# Designing a nanobody against a papain-family peptidase

The target is a peptidase C1A papain C-terminal domain-containing protein from Brassicaceae.

Target sequence: MYIWTGGCWAFSAVAAVEGVTKIARGNLVSLSEQQLLDCDREHNNGCSGGIMSDAFSYIIKNRGIASEQAYPFQMKEGICRYNGRPTASIRGFQTVPSNNERALLEAVSRQPVSVSIDADGPGFMHYSGGVYDEPYCGTSVNHAVTFVGYGTSPEGIKYWLAKNSWGETWGENGYIRIRRDVEWPQGMCGVAQYAFYPVA

Starting nanobody, numbered sequentially along the chain: QVQLQESGGGSVQAGGSLRLSCVASGSDSRIKLMDWYRQAPGKQRELVAGISKSGYTLYGDFVKGRFTISRDNAKNTVYLQMDSLKPEDTAVYYCAAKVVYFGFRIITYWGHGTQVTVSS

Co-folded model of the target and the binder:
């Protein structure tokens, strides 16, 4: 699924790779979204859009991805400056079975998962906290986030915990809790439709 | 840069109607969301209504069906039709435009505001 909303695909892919790398190696690694924006150009288009599965394919073919420190984020796409010194790599990736929140739950229970979402409504952009439970959130995905967990609120509402790429002043310190286990197979805001995770 | 100009404010009796307009102009920006906010003296600015470029809408709870937001994408103009006005609606109304800068952060541009006064 092509994501047309700028560089979110790169942030989603990197967050998922950071997550699985920490699980596999035991230490936190900050990895370069800028390398993806600048260098992953065969099937992705920098700040004009991309797909997380193609980002994982790039990392596999490139034999890795540099640290954030070595290849810092520049807030715009540029010329590829990768110097061949990776900090992390992945062996492959998997697609979560579509329209199946239970399969998504199993994947998220093991590691962070890159997820496509419909973020086009004003409720998402105005989100400031709580469990996001918009009655008419669409299912035409157009944005990418990373699911890093799940839970149940004190009020008993099940949710996904997602990392967004719009900075720490949006949402709950850059995160959103999205209602989980809804009555339609696509999930709240289409979150169960197009999800991918890297294999360390 | 996005520049915003509100118009249509004024004084009206309770139960009356007003239509606010906001025209967006400026350099080649991709506005994702246009909002109306309001602020009464001594109170925090609060969302009245928002409309996305594709036409999805959101209203503050206090609106209760009395206001309607709409937009004309060709004119880069957003409207707020305000019906059944109450004295509690008295405030400065602000237009806001939200841009997601290359997908990385939200930048909000604000208009100068237009006064709405509703008398008993």
């Amino acid at each position: 699924m092509y994501i047309w909303t700028g560089g979110c695909w790169a942030f989603s892919a990197v967050a998922a790779v950071e997550g699985v790398t920490k699980i596999a190696r035991g230490n936190l690694v900050s990895l370069s979204e800028q390398q993806l924006l600048d260098c992953d150009r065969e099937h992705n288009n920098g700040c004009s859009g991309g797909i997380m599965s193609d980002a994982f394919s790039y990392i596999i073919k490139n034999r890795g991805i540099a640290s954030e420190q070595a290849y810092p984020f520049q807030m715009k796409e540029g010329i590829c400056r990768y110097n061949g010194r990776p900090t992390a790599s992945i062996r492959g990736f998997q697609t979560v079975p579509s329209n199946n929140e239970r399969a998504l739950l199993e994947a998220v229970s093991r590691q962070p998962v890159s997820v496509s979402i419909d973020a086009d409504g004003p409720g998402f952009m105005h989100y400031s906290g709580g469990v996001y439970d918009e009655p008419y959130c669409g299912t035409s995905v157009n944005h990418a986030v990373t699911f890093v967990g799940y839970g149940t609120s004190p009020e008993g509402i099940k949710y996904w915990l997602a990392k967004n790429s719009w900075g720490e002043t949006w949402g709950e310190n850059g995160y959103i809790r999205i209602r989980r286990d809804v009555e339609w197979p696509q999930g709240m805001c289409g979150v169960a439709q197009y999800a991918f995770y890297p294999v360390a | 840069q996005v520049q915003l100009q509100e118009s249509g404010g004024g004084s009206v009796q309770a139960g009356g109607s007003l239509r606010l307009s906001c025209v967006a102009s400026g350099s080649d920006s991709r506005i994702k969301l246009m909002d109306w906010y309001r602020q009464a003296p001594g109170k925090q600015r609060e969302l009245v209504a928002g409309i996305s470029k594709s036409g999805y809408t959101l209203y503050g709870d206090f609106v209760k069906g009395r206001f309607t937001i709409s937009r004309d994408n060709a004119k880069n103009t957003v409207y707020l039709q305000m019906d059944s006005l109450k004295p509690e609606d008295t405030a400065v109304y602000y237009c806001a435009a939200k841009v997601v800068y290359f997908g990385f952060r939200i930048i909000t541009y604000w208009g100068h505001g237009t006064q709405v006064t509703v008398s008993s």

All structures here are computer models, and each effect on binding is predicted from them rather than measured.

## CDR3 and the contacts around target His126

What does p.Lys98Glu + p.Arg105Trp do in the binder's CDR3 loop? The design ranks far lower than its parent, the starting nanobody. In the parent, Lys98 lies against target Met125 and Arg105 against target Met75. The mutations reverse one positive charge and replace another with a bulky ring, but no reliable binding arrangement emerges to show which matters. Both are dropped.

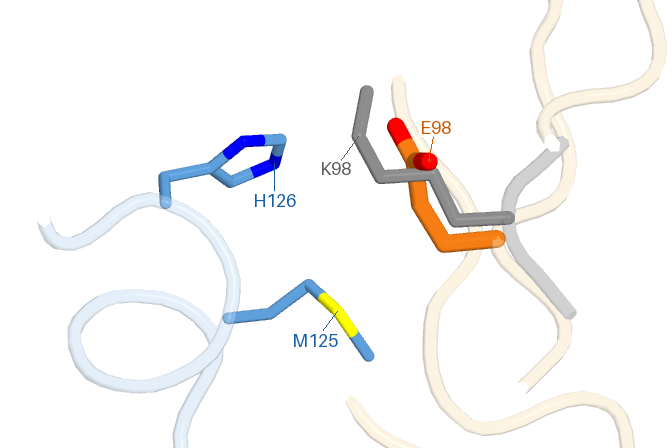
The p.Lys98Glu site with target Met125 and His126, showing the old side chain in gray, the new one in orange and target residues in blue. Dashes in these pictures mark polar contacts in a single prediction; the text follows the consensus of the predictions, so the two can differ.

How does p.Asp35Ser + p.Leu58Tyr fare, spanning CDR1 and CDR2? Predicted binding is greatly reduced, and the parent stays. Its Asp35 hydrogen-bonds to target His126, while its Leu58 rests on target Pro122. Serine may be too short or tyrosine too large, though the mutant's placement is too uncertain to tell.

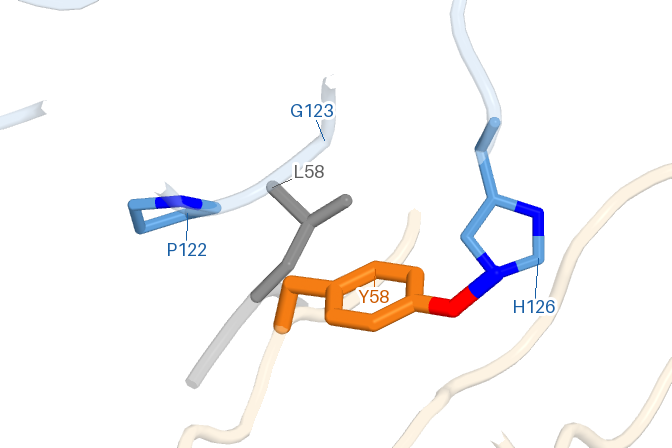
The p.Leu58Tyr mutation with target Pro122, Gly123 and His126.

What happens when p.Tyr101Pro + p.Phe104Thr removes two aromatic rings from CDR3? The modelled interface improves, and this design becomes the parent. Binder Phe104 contacts target Gly7, Phe11, Leu37, Cys47, Phe73 and Met75; threonine keeps Phe11 and Phe73 and adds a backbone-to-backbone hydrogen bond with target Gly167. Binder Tyr101 leans on target Met75, whereas proline only grazes target Cys47.

Binder Phe102 now takes up target Met75 and loses its backbone bond to target Gly7. Proline's rigidity and threonine's smaller size may let the loop settle differently, but neither mutation can be credited alone.

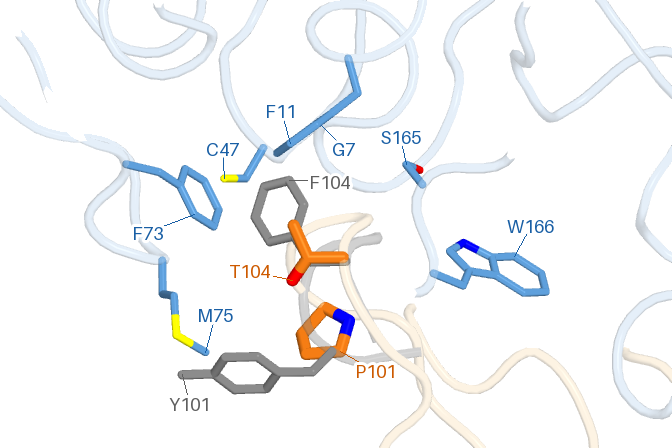
The p.Tyr101Pro + p.Phe104Thr mutations amid target Gly7, Phe11, Cys47, Phe73, Met75, Ser165 and Trp166.

What comes of adding bulk to CDR1 and CDR3 with p.Asp35Tyr + p.Gly103Arg? The pair is predicted to destabilize the complex severely and is discarded. The parent bonds to target His126 through Asp35 and to target Ser165 through the backbone of Gly103. Either larger residue could disturb these bonds, but the mutant has no dependable pose to inspect.

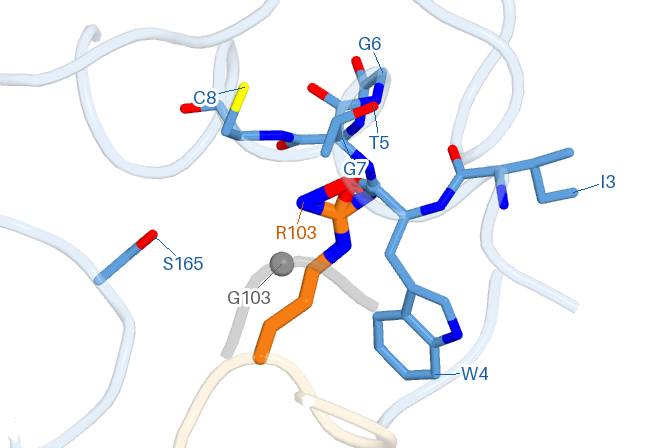
The p.Gly103Arg mutation with target Ile3 through Cys8 and Ser165.

## CDR2 at target Asp120, and the CDR3 surface

Where does p.Ser54Gly + p.Ile106Leu leave the design? It comes out behind in the prediction, so the parent remains. In CDR2, Ser54 hydrogen-bonds to target Asp120, which glycine, lacking a hydroxyl, merely brushes. In CDR3, Leu106 keeps isoleucine's contacts with target Met125 and Trp166 and adds a backbone bond to the latter, while binder Lys98 loses Met125. The losses may outweigh the new bond.

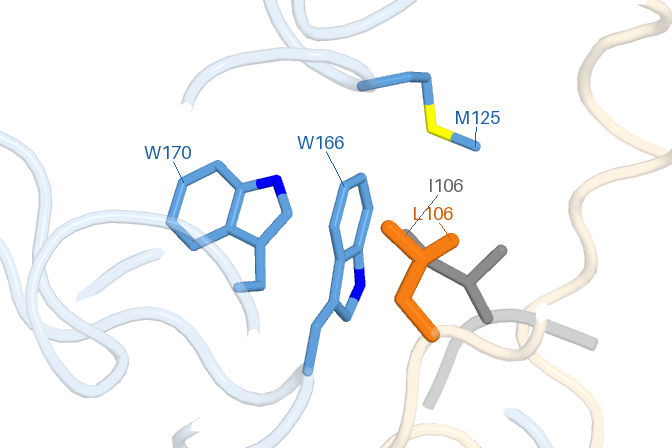
The p.Ile106Leu mutation beside target Met125, Trp166 and Trp170.

How do the branched side chains of p.Ser54Ile + p.Phe102Val affect the same loops? The modelled interface deteriorates sharply, and neither is kept. Isoleucine lacks the hydroxyl that serine offers target Asp120, and valine has less reach than the ring lying against target Met75 and Lys76. Without a trustworthy model of this complex, the cause stays open.

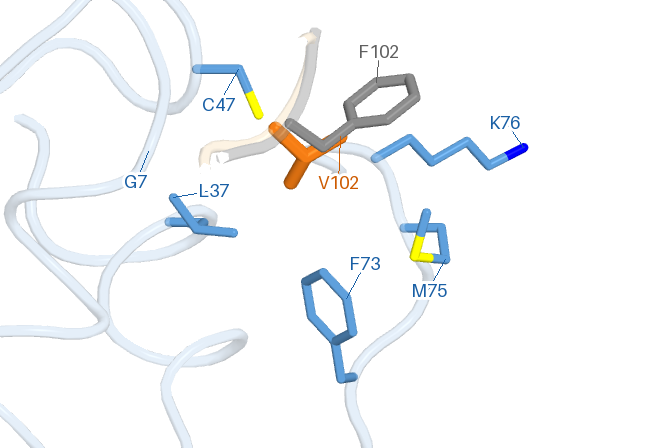
The p.Phe102Val mutation among target Gly7, Leu37, Cys47, Phe73, Met75 and Lys76.

What is the effect of p.Tyr56Arg in CDR2? Predicted binding is improved, and the mutation is carried forward. Tyrosine sits against target Asp120, Gly121 and Tyr136. Arginine still touches Gly121 and forms salt bridges with target Asp118 and Asp120. Its long, positively charged side chain probably complements this acidic patch better than a neutral ring does.

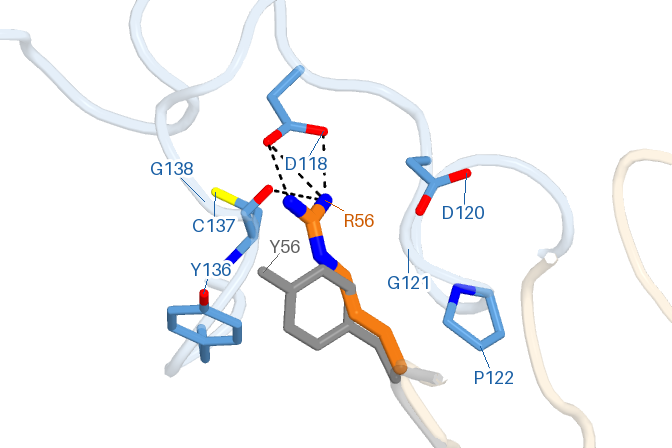
The p.Tyr56Arg mutation with target Asp118, Asp120, Gly121, Pro122 and Tyr136 through Gly138.

And what of p.Ser54Arg + p.Gly103Asn? This design ranks about level with the parent, which is retained. Binder Arg54 lies against target Asp120 without serine's hydrogen bond or a salt bridge, so proximity to an acid does not guarantee pairing. Where binder Gly103 offers a backbone bond to target Ser165, asparagine bonds to target Ser165 and Trp166 and touches Gly7 and Cys8. Binder Val100 also reaches target Met125. Gains and losses may cancel, or each may be small.

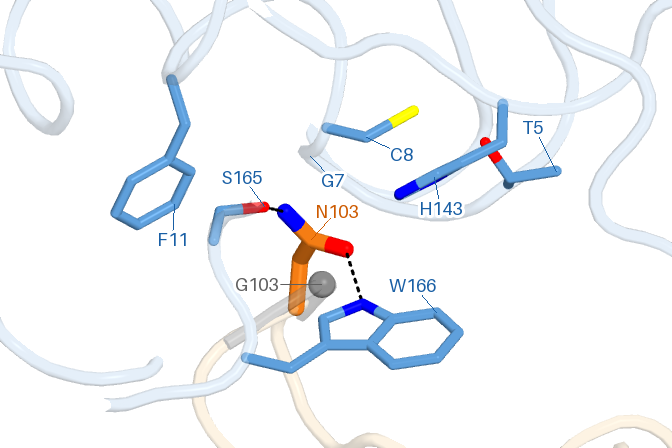
The p.Gly103Asn mutation with target Thr5, Gly7, Cys8, Phe11, His143, Ser165 and Trp166.

## CDR1 and the middle of CDR3

What follows from p.Arg30Ser + p.Val100Ile? Predicted binding is essentially unchanged, and the pair is left out. Neither residue at CDR1 position 30 holds a lasting contact with the target. In CDR3, isoleucine keeps valine's contact with target Trp166 and extends to Met125, but the extra hydrophobic contact brings no evident benefit in this pairing.

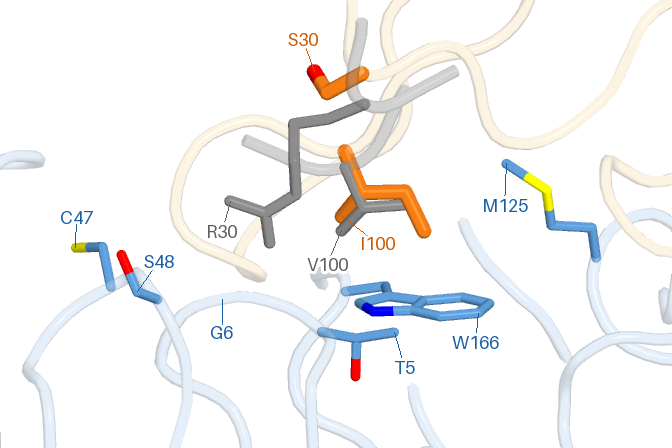
The p.Arg30Ser + p.Val100Ile mutations with target Thr5, Gly6, Cys47, Ser48, Met125 and Trp166.

How does CDR1 respond to p.Asp35Leu alone? The design falls far behind in the prediction and is set aside. Leucine cannot make aspartate's hydrogen bond to target His126 and finds no stable partner. Binder Leu33 also loses His126, and binder Arg56 shifts its packing from target Gly121 to Asp120. This suggests that Asp35 is a polar anchor, whose loss could also explain the designs carrying serine or tyrosine here.

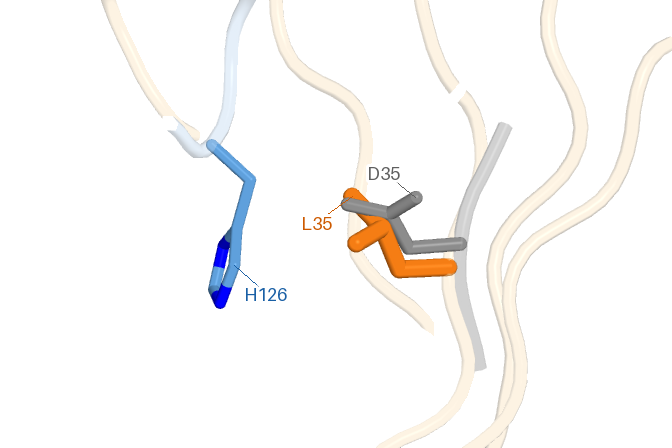
The p.Asp35Leu mutation with target His126.

What does p.Arg30Gln + p.Gly103Leu change? The ranking hardly moves, and the parent stands. Binder position 30 again makes no persistent contact. Leucine at 103 trades glycine's backbone bond to target Ser165 for contacts with target Gly6, Cys47 and Phe73, while binder Phe102 lets go of target Lys76. Nonpolar packing may compensate for the bond, and glycine appears not to be essential.

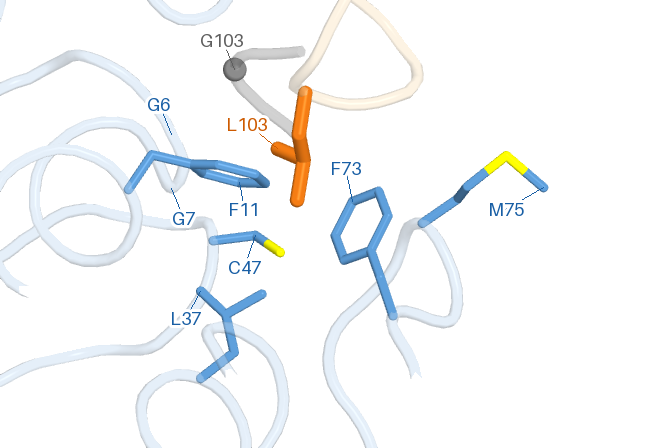
The p.Gly103Leu mutation among target Gly6, Gly7, Phe11, Leu37, Cys47, Phe73 and Met75.

What if p.Phe102Glu swaps a CDR3 ring for an acid? The modelled interface is about as good as before, and phenylalanine stays. Both side chains lie against target Cys47, Met75 and Lys76, and binder Arg56 gains packing against target Asp120. Glutamate's methylene groups may supply enough surface to replace the ring; no salt bridge to target Lys76 appears.

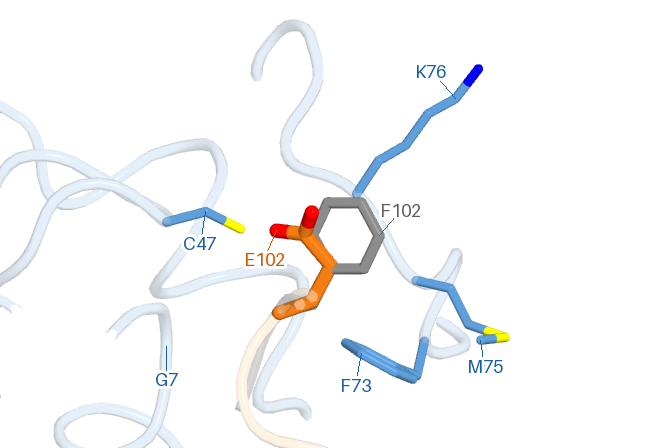
The p.Phe102Glu mutation with target Gly7, Cys47, Phe73, Met75 and Lys76.

## Target Asp120 to His126, Trp166 and the periphery

What results from shrinking CDR1 and CDR2 side chains with p.Leu33Val + p.Ser52Gly? The pair is predicted to stabilize the complex and joins the parent. Binder Leu33 touches target Pro122, Met125 and His126; valine covers Gly121, Pro122 and Met125. Binder Ser52 packs against and hydrogen-bonds to target Asp120, whereas glycine only skims Asp120 through Pro122.

Nearby, the backbones of binder Lys53 and Ser54 gain bonds to target Asp120, and binder Arg56 bonds to that residue's backbone while leaving target Gly121. Smaller side chains may let CDR2 close around the aspartate, although their separate contributions are unknown.

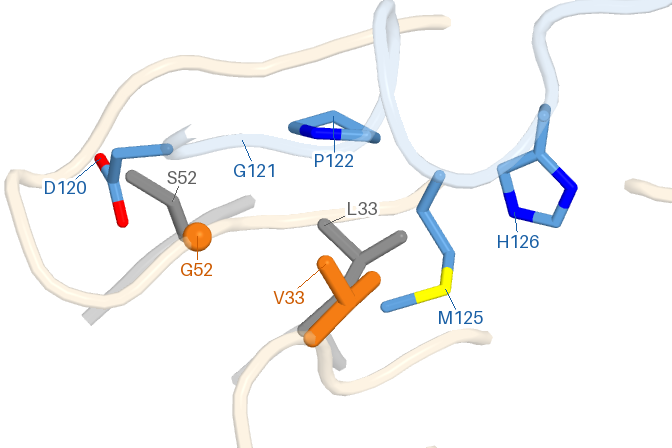
The p.Leu33Val + p.Ser52Gly mutations with target Asp120, Gly121, Pro122, Met125 and His126.

How does p.Ile106Leu behave by itself in CDR3? It ranks lower and is not adopted. Isoleucine packs against target Met125 and Trp166; here leucine packs only against Met125, though it gains a backbone bond with Trp166. Binder Thr104 also gains a bond to the backbone of target Ser165. Both Leu106 designs trail their parents despite added backbone bonding, suggesting that isoleucine's shape fits this hydrophobic surface better.

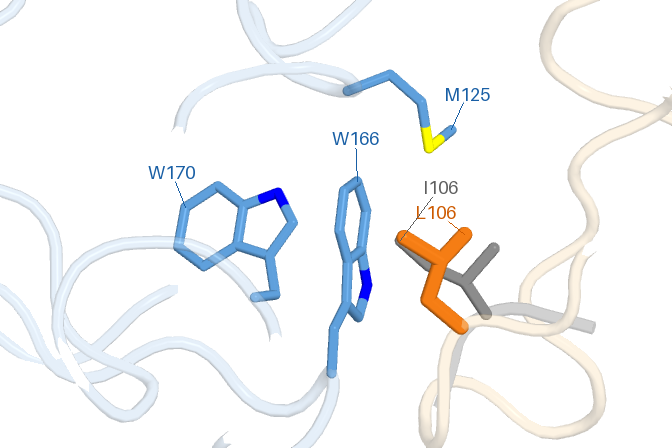
The p.Ile106Leu site with target Met125, Trp166 and Trp170.

And how does p.Ser54Ile behave by itself in CDR2? Predicted binding stays about the same, so serine remains. Isoleucine replaces serine's hydrogen bonds to target Asp120 with packing, and binder Lys53 loses its backbone bond there. This tolerance casts suspicion on valine in p.Ser54Ile + p.Phe102Val, but the parent has since changed, so the comparison is indirect.

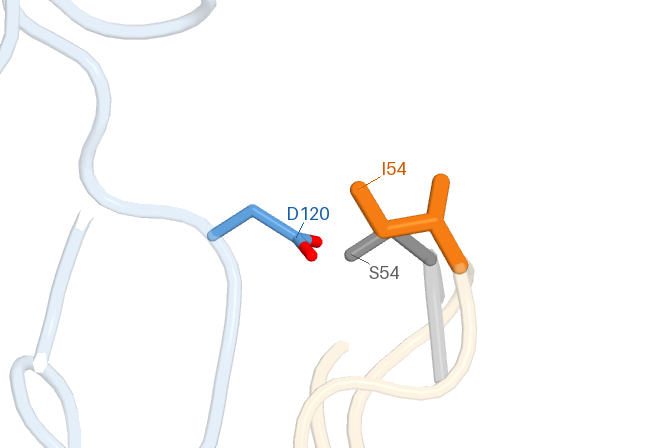
The p.Ser54Ile mutation beside target Asp120.

What does p.Asp28Thr + p.Val99Thr do in CDR1 and CDR3? The design comes out roughly even in the prediction, and the parent is kept. Neither position engages the target consistently before or after mutation, which probably explains why altering charge and polarity here matters little.

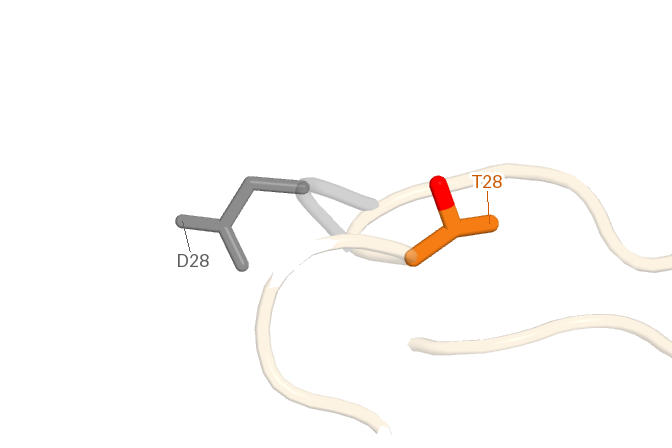
The p.Asp28Thr mutation, with the old binder overlaid on the new pose and no target residue near enough to draw.

## The interface as a whole

The best design carries p.Leu33Val + p.Ser52Gly + p.Tyr56Arg + p.Tyr101Pro + p.Phe104Thr. It ranks far higher than the starting nanobody, and its interface is modelled with confidence.

Its sequence: QVQLQESGGGSVQAGGSLRLSCVASGSDSRIKVMDWYRQAPGKQRELVAGIGKSGRTLYGDFVKGRFTISRDNAKNTVYLQMDSLKPEDTAVYYCAAKVVPFGTRIITYWGHGTQVTVSS

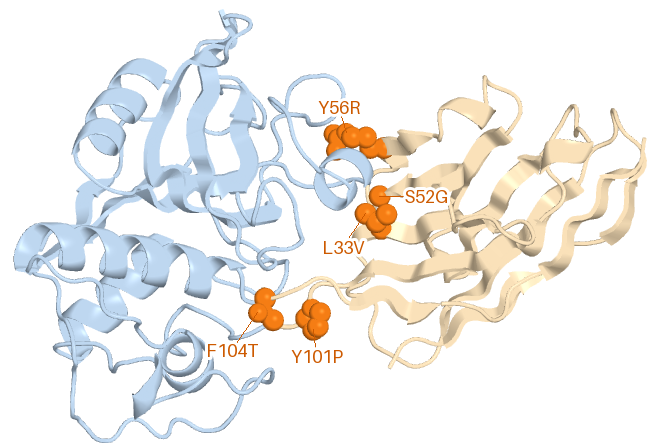
The whole final complex, with the target pale blue, the binder pale orange and side chains that differ from the start as orange spheres.

The predictions favor two polar anchors on the binder: aspartate at 35 to bond with target His126, and arginine at 56 to pair with target Asp118 and Asp120. They also favor binder Val33 together with Gly52, with the CDR2 backbone bonding to target Asp120.

In CDR3, they favor isoleucine at 106 against target Met125 and Trp166, and Pro101 together with Thr104, the threonine resting on target Phe11 and Phe73. Binder positions 54, 100, 102 and 103 accept some alternatives without predicted gain, as do the noncontacting positions 28, 30 and 99.

The predictions argue most directly against replacing binder Asp35 or putting leucine at 106. They also disfavor p.Lys98Glu + p.Arg105Trp and p.Ser54Ile + p.Phe102Val, though those warnings apply to each pair as a whole.